Scientist: The target is a SixA phosphatase family protein from an unclassified Sulfitobacter.

Target sequence: MKRLILMRHAKSDWSGEALIDHDRTLNDRGRANAPALGNWLRDQAFVPDEVLCSSAVRTQETLAGLNLPGGIKTTITRKLYLASLDQILSLLQRATGNSVLVLGHNPGVGMCADEILATAPDHPQFIGFPTGATLVADFDQDMWSLVGWGKGHPAAFVVPRDLSL

Starting minibinder: SAEEALKKLEDKAVELIREYHKEEYGDKPLLDSQVKVAKASVVYSYATQFARQQGGKNPKDYLDKLGDIDEKILRKYVKDEFD

Modelled complex:
Amino acid sequence: MKRLILMRHAKSDWSGEALIDHDRTLNDRGRANAPALGNWLRDQAFVPDEVLCSSAVRTQETLAGLNLPGGIKTTITRKLYLASLDQILSLLQRATGNSVLVLGHNPGVGMCADEILATAPDHPQFIGFPTGATLVADFDQDMWSLVGWGKGHPAAFVVPRDLSL
Amino acid sequence: SAEEALKKLEDKAVELIREYHKEEYGDKPLLDSQVKVAKASVVYSYATQFARQQGGKNPKDYLDKLGDIDEKILRKYVKDEFD
């Protein structure tokens, strides 16, 4: 069994401080929500053993705010910056862990979440896949290279508003 | 056409994105690259919701059926991007 944890970065800053989009940071709400998401992952036993994270500042700040245990294999890559759903799947298929966190951006992560599942979760916010949205999907395949569209089974879906801060 | 419907949706999304940003942030800068990122997300969310309301899944298959844009729904997705 393989587990995907697919997360969109937490709420980002729109005040114009960053000179380029890649460097746009979290806002105050995003900085509060990232630890709450991390607590939820720990409480549910959804702590990953591998991380694939976009190089964007807002995704790296989200990852840091999760406060995951040390020693997790972590790849920070520009290949996930505004990546399409196909690019996300391609990188996921090369993962070596059993529980992989992918941290990225819309619309790619939202499209990936919708397409990779056999059945969508019954959550009103799933379609929008808002900032901080997190899908946990389980796969019956024994290797990531065999994971594909329509093969995921939703184990959980949460948005930050669902969480206690 | 699907192309014309998508263009109309994209143009309205950009209009509402700039309007919302001005209301919330005044004259603070909004980069064209940021508008592009927000537009892609908002347009995808709107078109996906529309496809699901039609009993479908792939928004590309329903673009030609969009009709008049529901600005209330589109404003919700714009707000969600900034809030």
């Amino acid at each position: 069994m393989k587990r995907l944890i697919l997360m969109r970065h937490a709420k980002s800053d729109w005040s114009g401080e960053a000179l380029i989009d890649h460097d746009r940071t979290l806002n105050d709400r995003g900085r509060a929500n990232a630890p709450a998401l991390g607590n939820w992952l720990r409480d549910q036993a959804f702590v990953p053993d591998e991380v694939l994270c976009s190089s964007a500042v807002r995704t790296q700040e989200t990852l840091a705010g999760l406060n995951l245990p040390g020693g997790i294999k972590t790849t920070i890559t520009r290949k996930l910056y505004l990546a399409s759903l196909d690019q996300i799947l391609s990188l996921l298929q090369r993962a070596t862990g059993n529980s992989v966190l992918v941290l990225g951006h819309n619309p790619g992560v939202g499209m990936c979440a919708d397409e990779i599942l056999a059945t969508a979760p019954d959550h009103p916010q799933f379609i929008g896949f808002p900032t901080g949205a997190t899908l946990v999907a389980d796969f019956d395949q024994d290797m990531w290279s065999l994971v594909g569209w329509g093969k995921g089974h939703p184990a959980a879906f949460v948005v930050p508003r669902d969480l206690s801060l | 056409s699907a192309e014309e419907a998508l263009k109309k949706l994209e143009d309205k999304a950009v209009e509402l994105i700039r309007e919302y940003h001005k209301e919330e942030y005044g004259d603070k800068p909004l980069l064209d690259s940021q508008v592009k990122v927000a537009k892609a997300s908002v347009v995808y969310s709107y078109a996906t919701q529309f496809a699901r309301q039609q009993g479908g899944k792939n928004p590309k298959d329903y673009l030609d059926k969009l009709g008049d844009i529901d600005e209330k729904i589109l404003r919700k997705y714009v707000k969600d991007e900034f809030d």

Colleague: Every structure and binding effect we discuss is a computed prediction, not a measurement.

Scientist: Would ordering D83N give me a better binder than I have now?

Colleague: No, an equivalent one is predicted. The binder's C-terminal Asp83 hydrogen-bonds through its backbone to the target's Lys11 and Arg29. Asparagine keeps only the Lys11 bond, so the side-chain charge seems dispensable here. The starting design remains the incumbent.

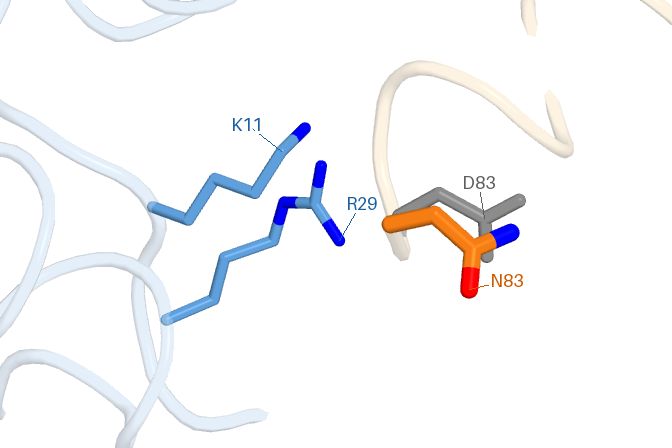
D83N beside the target's Lys11 and Arg29, with the old side chain gray, the new one orange and target residues blue. Here and below, any dashes link polar atoms that lie close in one sampled model; the description keeps to bonds found in a majority of the models.

Scientist: Could H21L, in the first helix, boost binding?

Colleague: No, it is expected to reduce it. The binder's His21 hydrogen-bonds to the backbone of the target's Trp14. Leucine cannot make that bond and only grazes the tryptophan, so it probably offers too little in exchange.

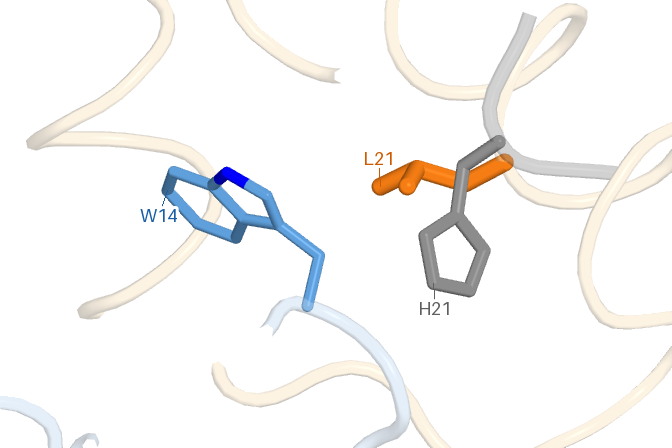
H21L with the target's Trp14.

Scientist: Is Y77N an upgrade over the incumbent?

Colleague: No, it's a predicted sideways move. Tyr77, in the binder's fourth helix, only brushes the target's Ile127 and Gly128, and asparagine makes no lasting contact. There was apparently little to lose.

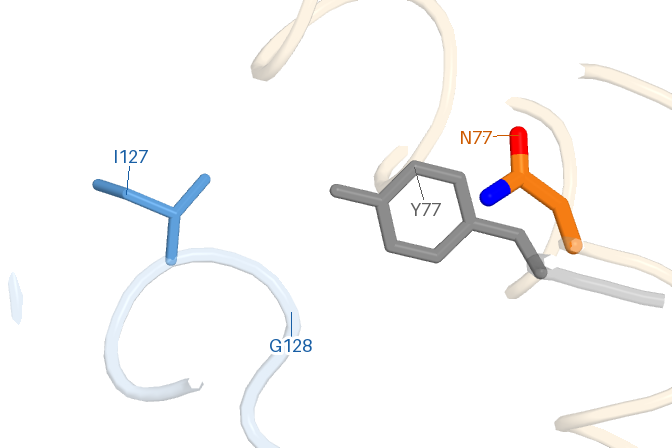
Y77N near the target's Ile127 and Gly128.

Scientist: Would S41R, in the second helix, give me a better binder?

Colleague: No, a far worse one is predicted. The binder's Ser41 hydrogen-bonds to the target's Asn106. Arginine reaches that residue's backbone and lies against Pro107, but brings its positive charge close to the target's Arg8, Arg24 and Arg58. Repulsion likely outweighs the new contacts.

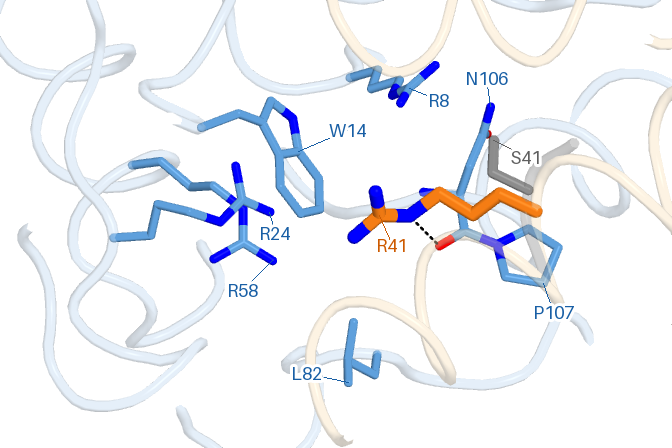
S41R among the target's Arg8, Arg24, Arg58, Asn106 and Pro107.

Scientist: Could V37Q/T48R, both in that helix, strengthen binding?

Colleague: Yes, it is predicted to, and this variant becomes the incumbent. The binder's Val37 rests against the target's Leu82. Glutamine keeps that contact and, with an amide that both donates and accepts, adds hydrogen bonds to the target's Asp21 and Arg58.

Arg48 retains the threonine's packing against the target's Ile127 and forms a salt bridge to its Asp114. The binder's Arg52 gives up its own bridge to that aspartate, while its Tyr44 gains a hydrogen bond there. Both changes look chemically suitable, but they come together, so neither can claim the credit.

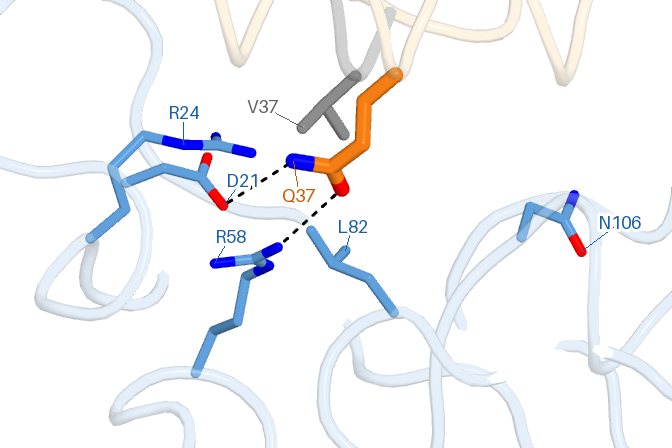
V37Q with the target's Asp21, Arg24, Arg58, Leu82 and Asn106.

Scientist: Is P29S/A40W an upgrade?

Colleague: No, it's a predicted downgrade. The binder's loop residue Pro29 lightly touches the target's Trp14, Ser15 and Gly16, and serine grazes only Gly16. In the second helix, tryptophan sits against the target's Pro107, as alanine already does. A looser loop or excess bulk could be responsible, but this variant can't separate them.

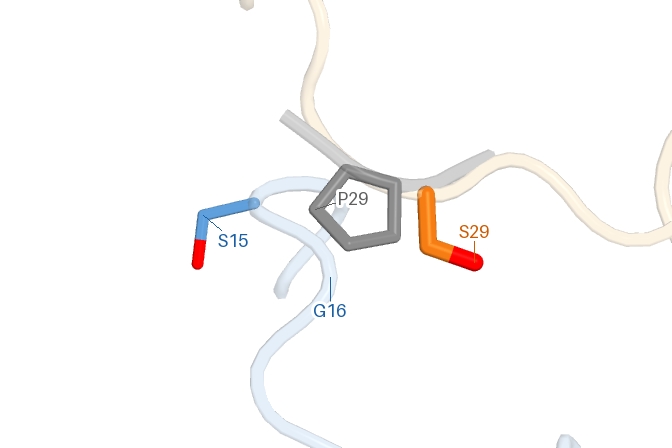
P29S beside the target's Ser15 and Gly16.

Scientist: Would ordering Q49L get me a better binder?

Colleague: Yes, a better one is predicted, and the change joins V37Q/T48R in the incumbent. At this position in the binder's second helix, glutamine and leucine both make only glancing contact with the target's Ile127, so the contacts don't explain the gain. Leucine may suit the hydrophobic neighbor or steady the helix.

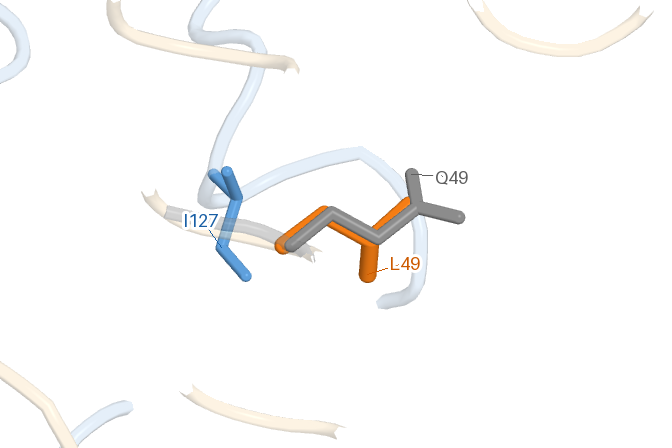
Q49L near the target's Ile127.

Scientist: Could D80Y, in the fourth helix, boost binding?

Colleague: No, predicted binding stays level. The binder's Asp80 hardly reaches the target's Lys11 and Gln125, whereas tyrosine lies against the target's Gln125, Gly128 and Pro130. The ring fits, but the added contact brings no evident benefit.

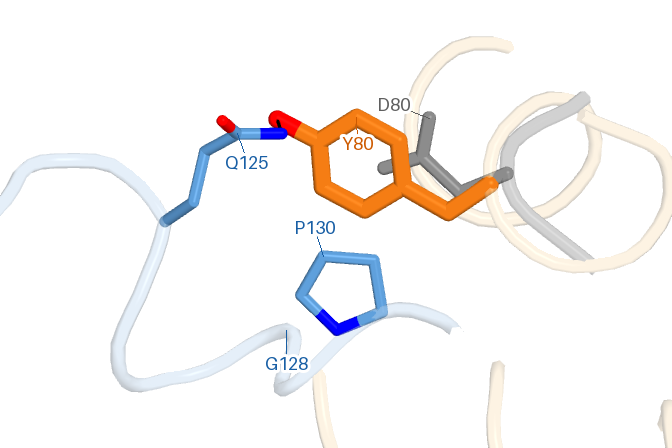
D80Y with the target's Gln125, Gly128 and Pro130.

Scientist: Is E81I, next door, an upgrade?

Colleague: No, it's computed to be a downgrade. The binder's Glu81 has a salt bridge to the target's Arg8 and a backbone hydrogen bond to its Trp14. Isoleucine keeps the backbone bond and leans on Trp14, but loses the bridge, and the binder's Ser41 lets go of the target's Asn106. This short, branched side chain may not repay those losses.

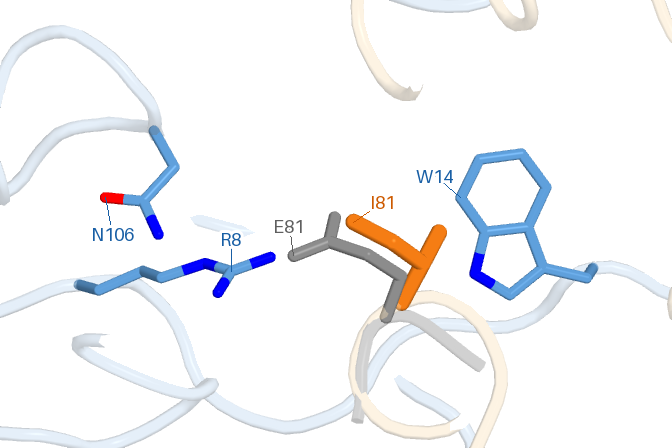
E81I with the target's Arg8, Trp14 and Asn106.

Scientist: Would H21F give me a better binder?

Colleague: No, an equivalent one is predicted, so histidine stays. Like leucine, phenylalanine forfeits the hydrogen bond to the target's Trp14 backbone, but it packs against that residue. Aromatic contact seems to compensate where leucine's light touch does not.

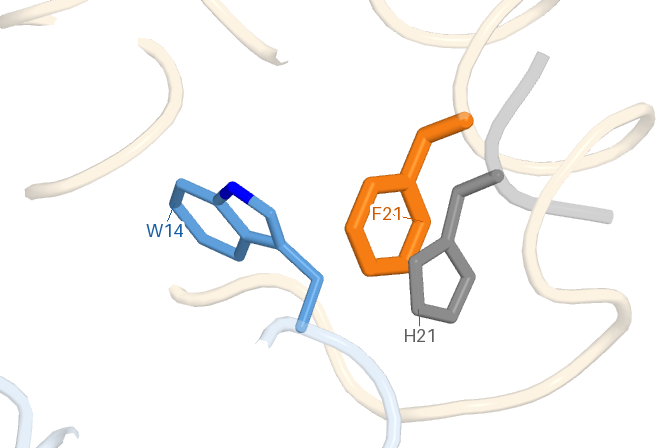
H21F with the target's Trp14.

Scientist: Could D80K improve binding?

Colleague: No, it is expected to weaken it, even though lysine turns the aspartate's faint contact with the target's Gln125 into a hydrogen bond. Since neutral tyrosine is tolerated here, the positive charge may be the trouble, perhaps because the target's Lys11 is nearby.

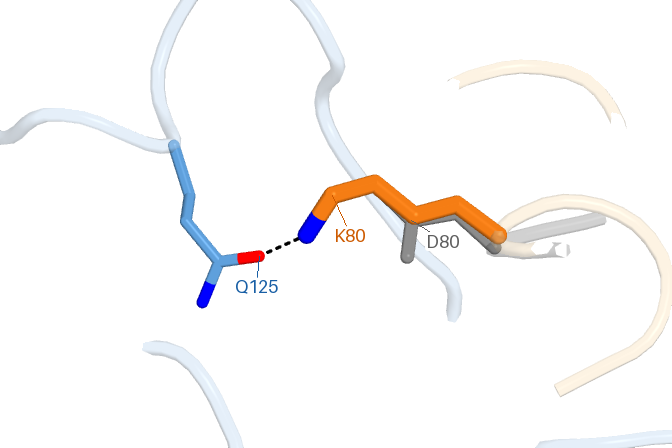
D80K with the target's Gln125.

Scientist: Is K28F, in the loop after the first helix, an upgrade?

Colleague: No, it's a predicted downgrade. Lysine and phenylalanine both rest on the target's Ser15, a small polar partner with little to offer a ring. Elsewhere, the binder's His21, Gln37 and Ser41 lose hydrogen bonds to the target's Trp14, Asp21 and Asn106, respectively, although Gln37 picks up the Asn106 backbone. The cost may lie in that wider shift.

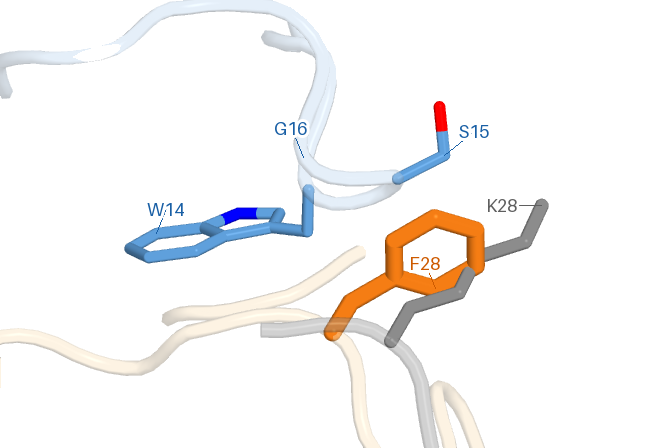
K28F near the target's Trp14, Ser15 and Gly16.

Scientist: Would ordering Y25V give me a better binder?

Colleague: No, the prediction is an equivalent one. Tyr25, in the binder's first helix, covers the target's Trp14 and Ser15, while valine scarcely reaches Trp14. The binder's Ala38 now meets Trp14 and its Leu31 meets the target's Leu19, which may make up the difference.

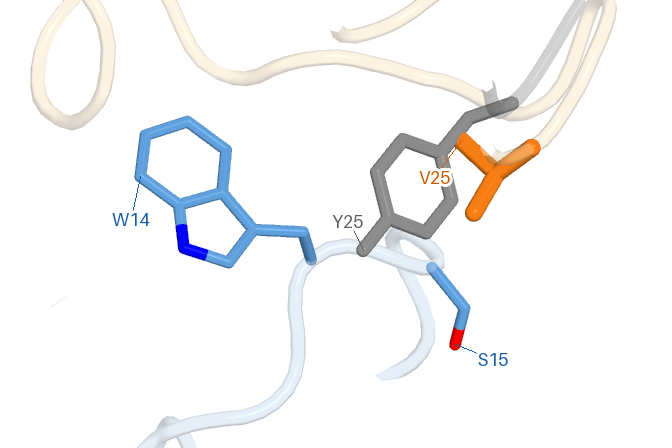
Y25V with the target's Trp14 and Ser15.

Scientist: Could Q34R, in the second helix, boost binding?

Colleague: No, predicted binding falls. Arginine keeps the glutamine's contact with the target's Trp14 but also presses against the target's Arg24, and the binder's His21, Gln37 and Ser41 lose hydrogen bonds. As with S41R, like charges are the probable cause.

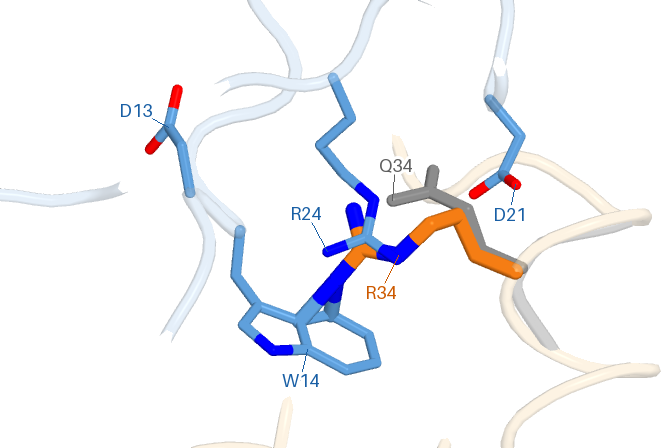
Q34R among the target's Asp13, Trp14, Asp21 and Arg24.

Scientist: Is E81F an upgrade over the incumbent?

Colleague: Yes, it's a predicted upgrade, and it is kept. The glutamate's salt bridge to the target's Arg8 goes, and the backbone hydrogen bond moves from the target's Trp14 to Arg8. The ring packs against both Trp14 and Asn106 of the target, where isoleucine manages only Trp14, so its broader reach may be what repays the lost bridge. The binder's Gln34 also gains a hydrogen bond to the target's Asp21, while its His21 loses the one to Trp14.

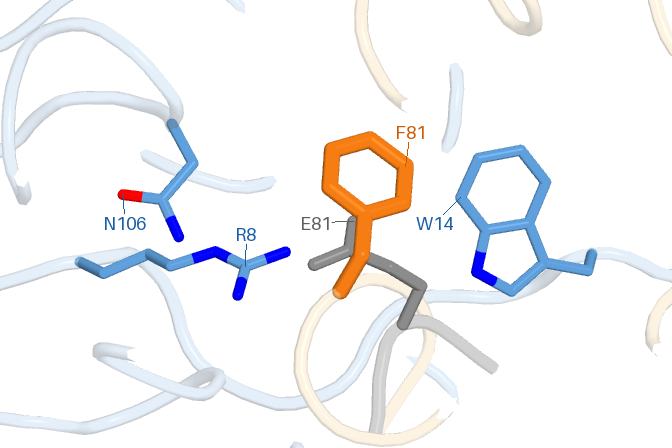
E81F with the target's Arg8, Trp14 and Asn106.

Scientist: Which design is best overall?

Colleague: The one carrying V37Q/T48R/Q49L/E81F, which is predicted to bind far better than the start, with a confidently modelled interface.

Its sequence: SAEEALKKLEDKAVELIREYHKEEYGDKPLLDSQVKQAKASVVYSYARLFARQQGGKNPKDYLDKLGDIDEKILRKYVKDFFD

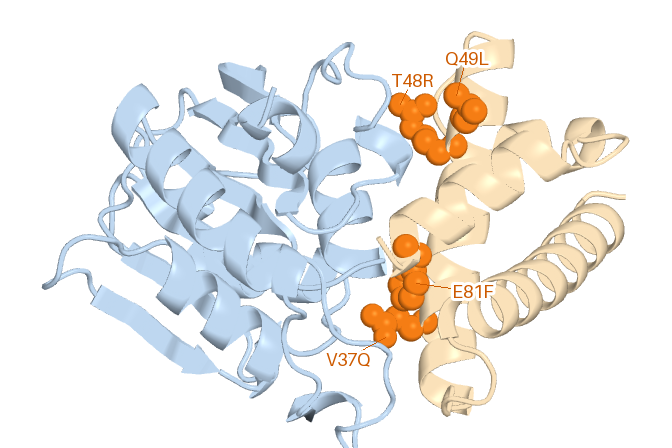
The final complex, with the target pale blue, the binder pale orange and side chains that differ from the start as orange spheres.

Scientist: What does this target want from a binder?

Colleague: The predictions favor hydrophobic cover for the target's Trp14, supplied by the binder's Tyr25, Leu30, Phe81 and Phe82. At position 81, an aromatic ring that also reaches the target's Asn106 does best, while the ring at 25 is replaceable.

Along the second helix, they favor neutral polar side chains at 34, 37 and 41: Gln34 bonds to the target's Asp21, Gln37 to its Asn106 backbone, and little Ser41 sits against its Pro107. Further along, the binder's Tyr44 and Arg48 engage the target's Asp114, and Arg48, Leu49 and Arg52 gather around its Ile127. The support for Gln37 and Arg48 is as a pair.

They disfavor positive charge at binder positions 34, 41 and 80, near the target's arginines or Lys11, along with leucine at 21, phenylalanine at 28, isoleucine at 81 and the P29S/A40W combination. An added contact alone is a poor guide, and the surrounding charge appears to matter as well.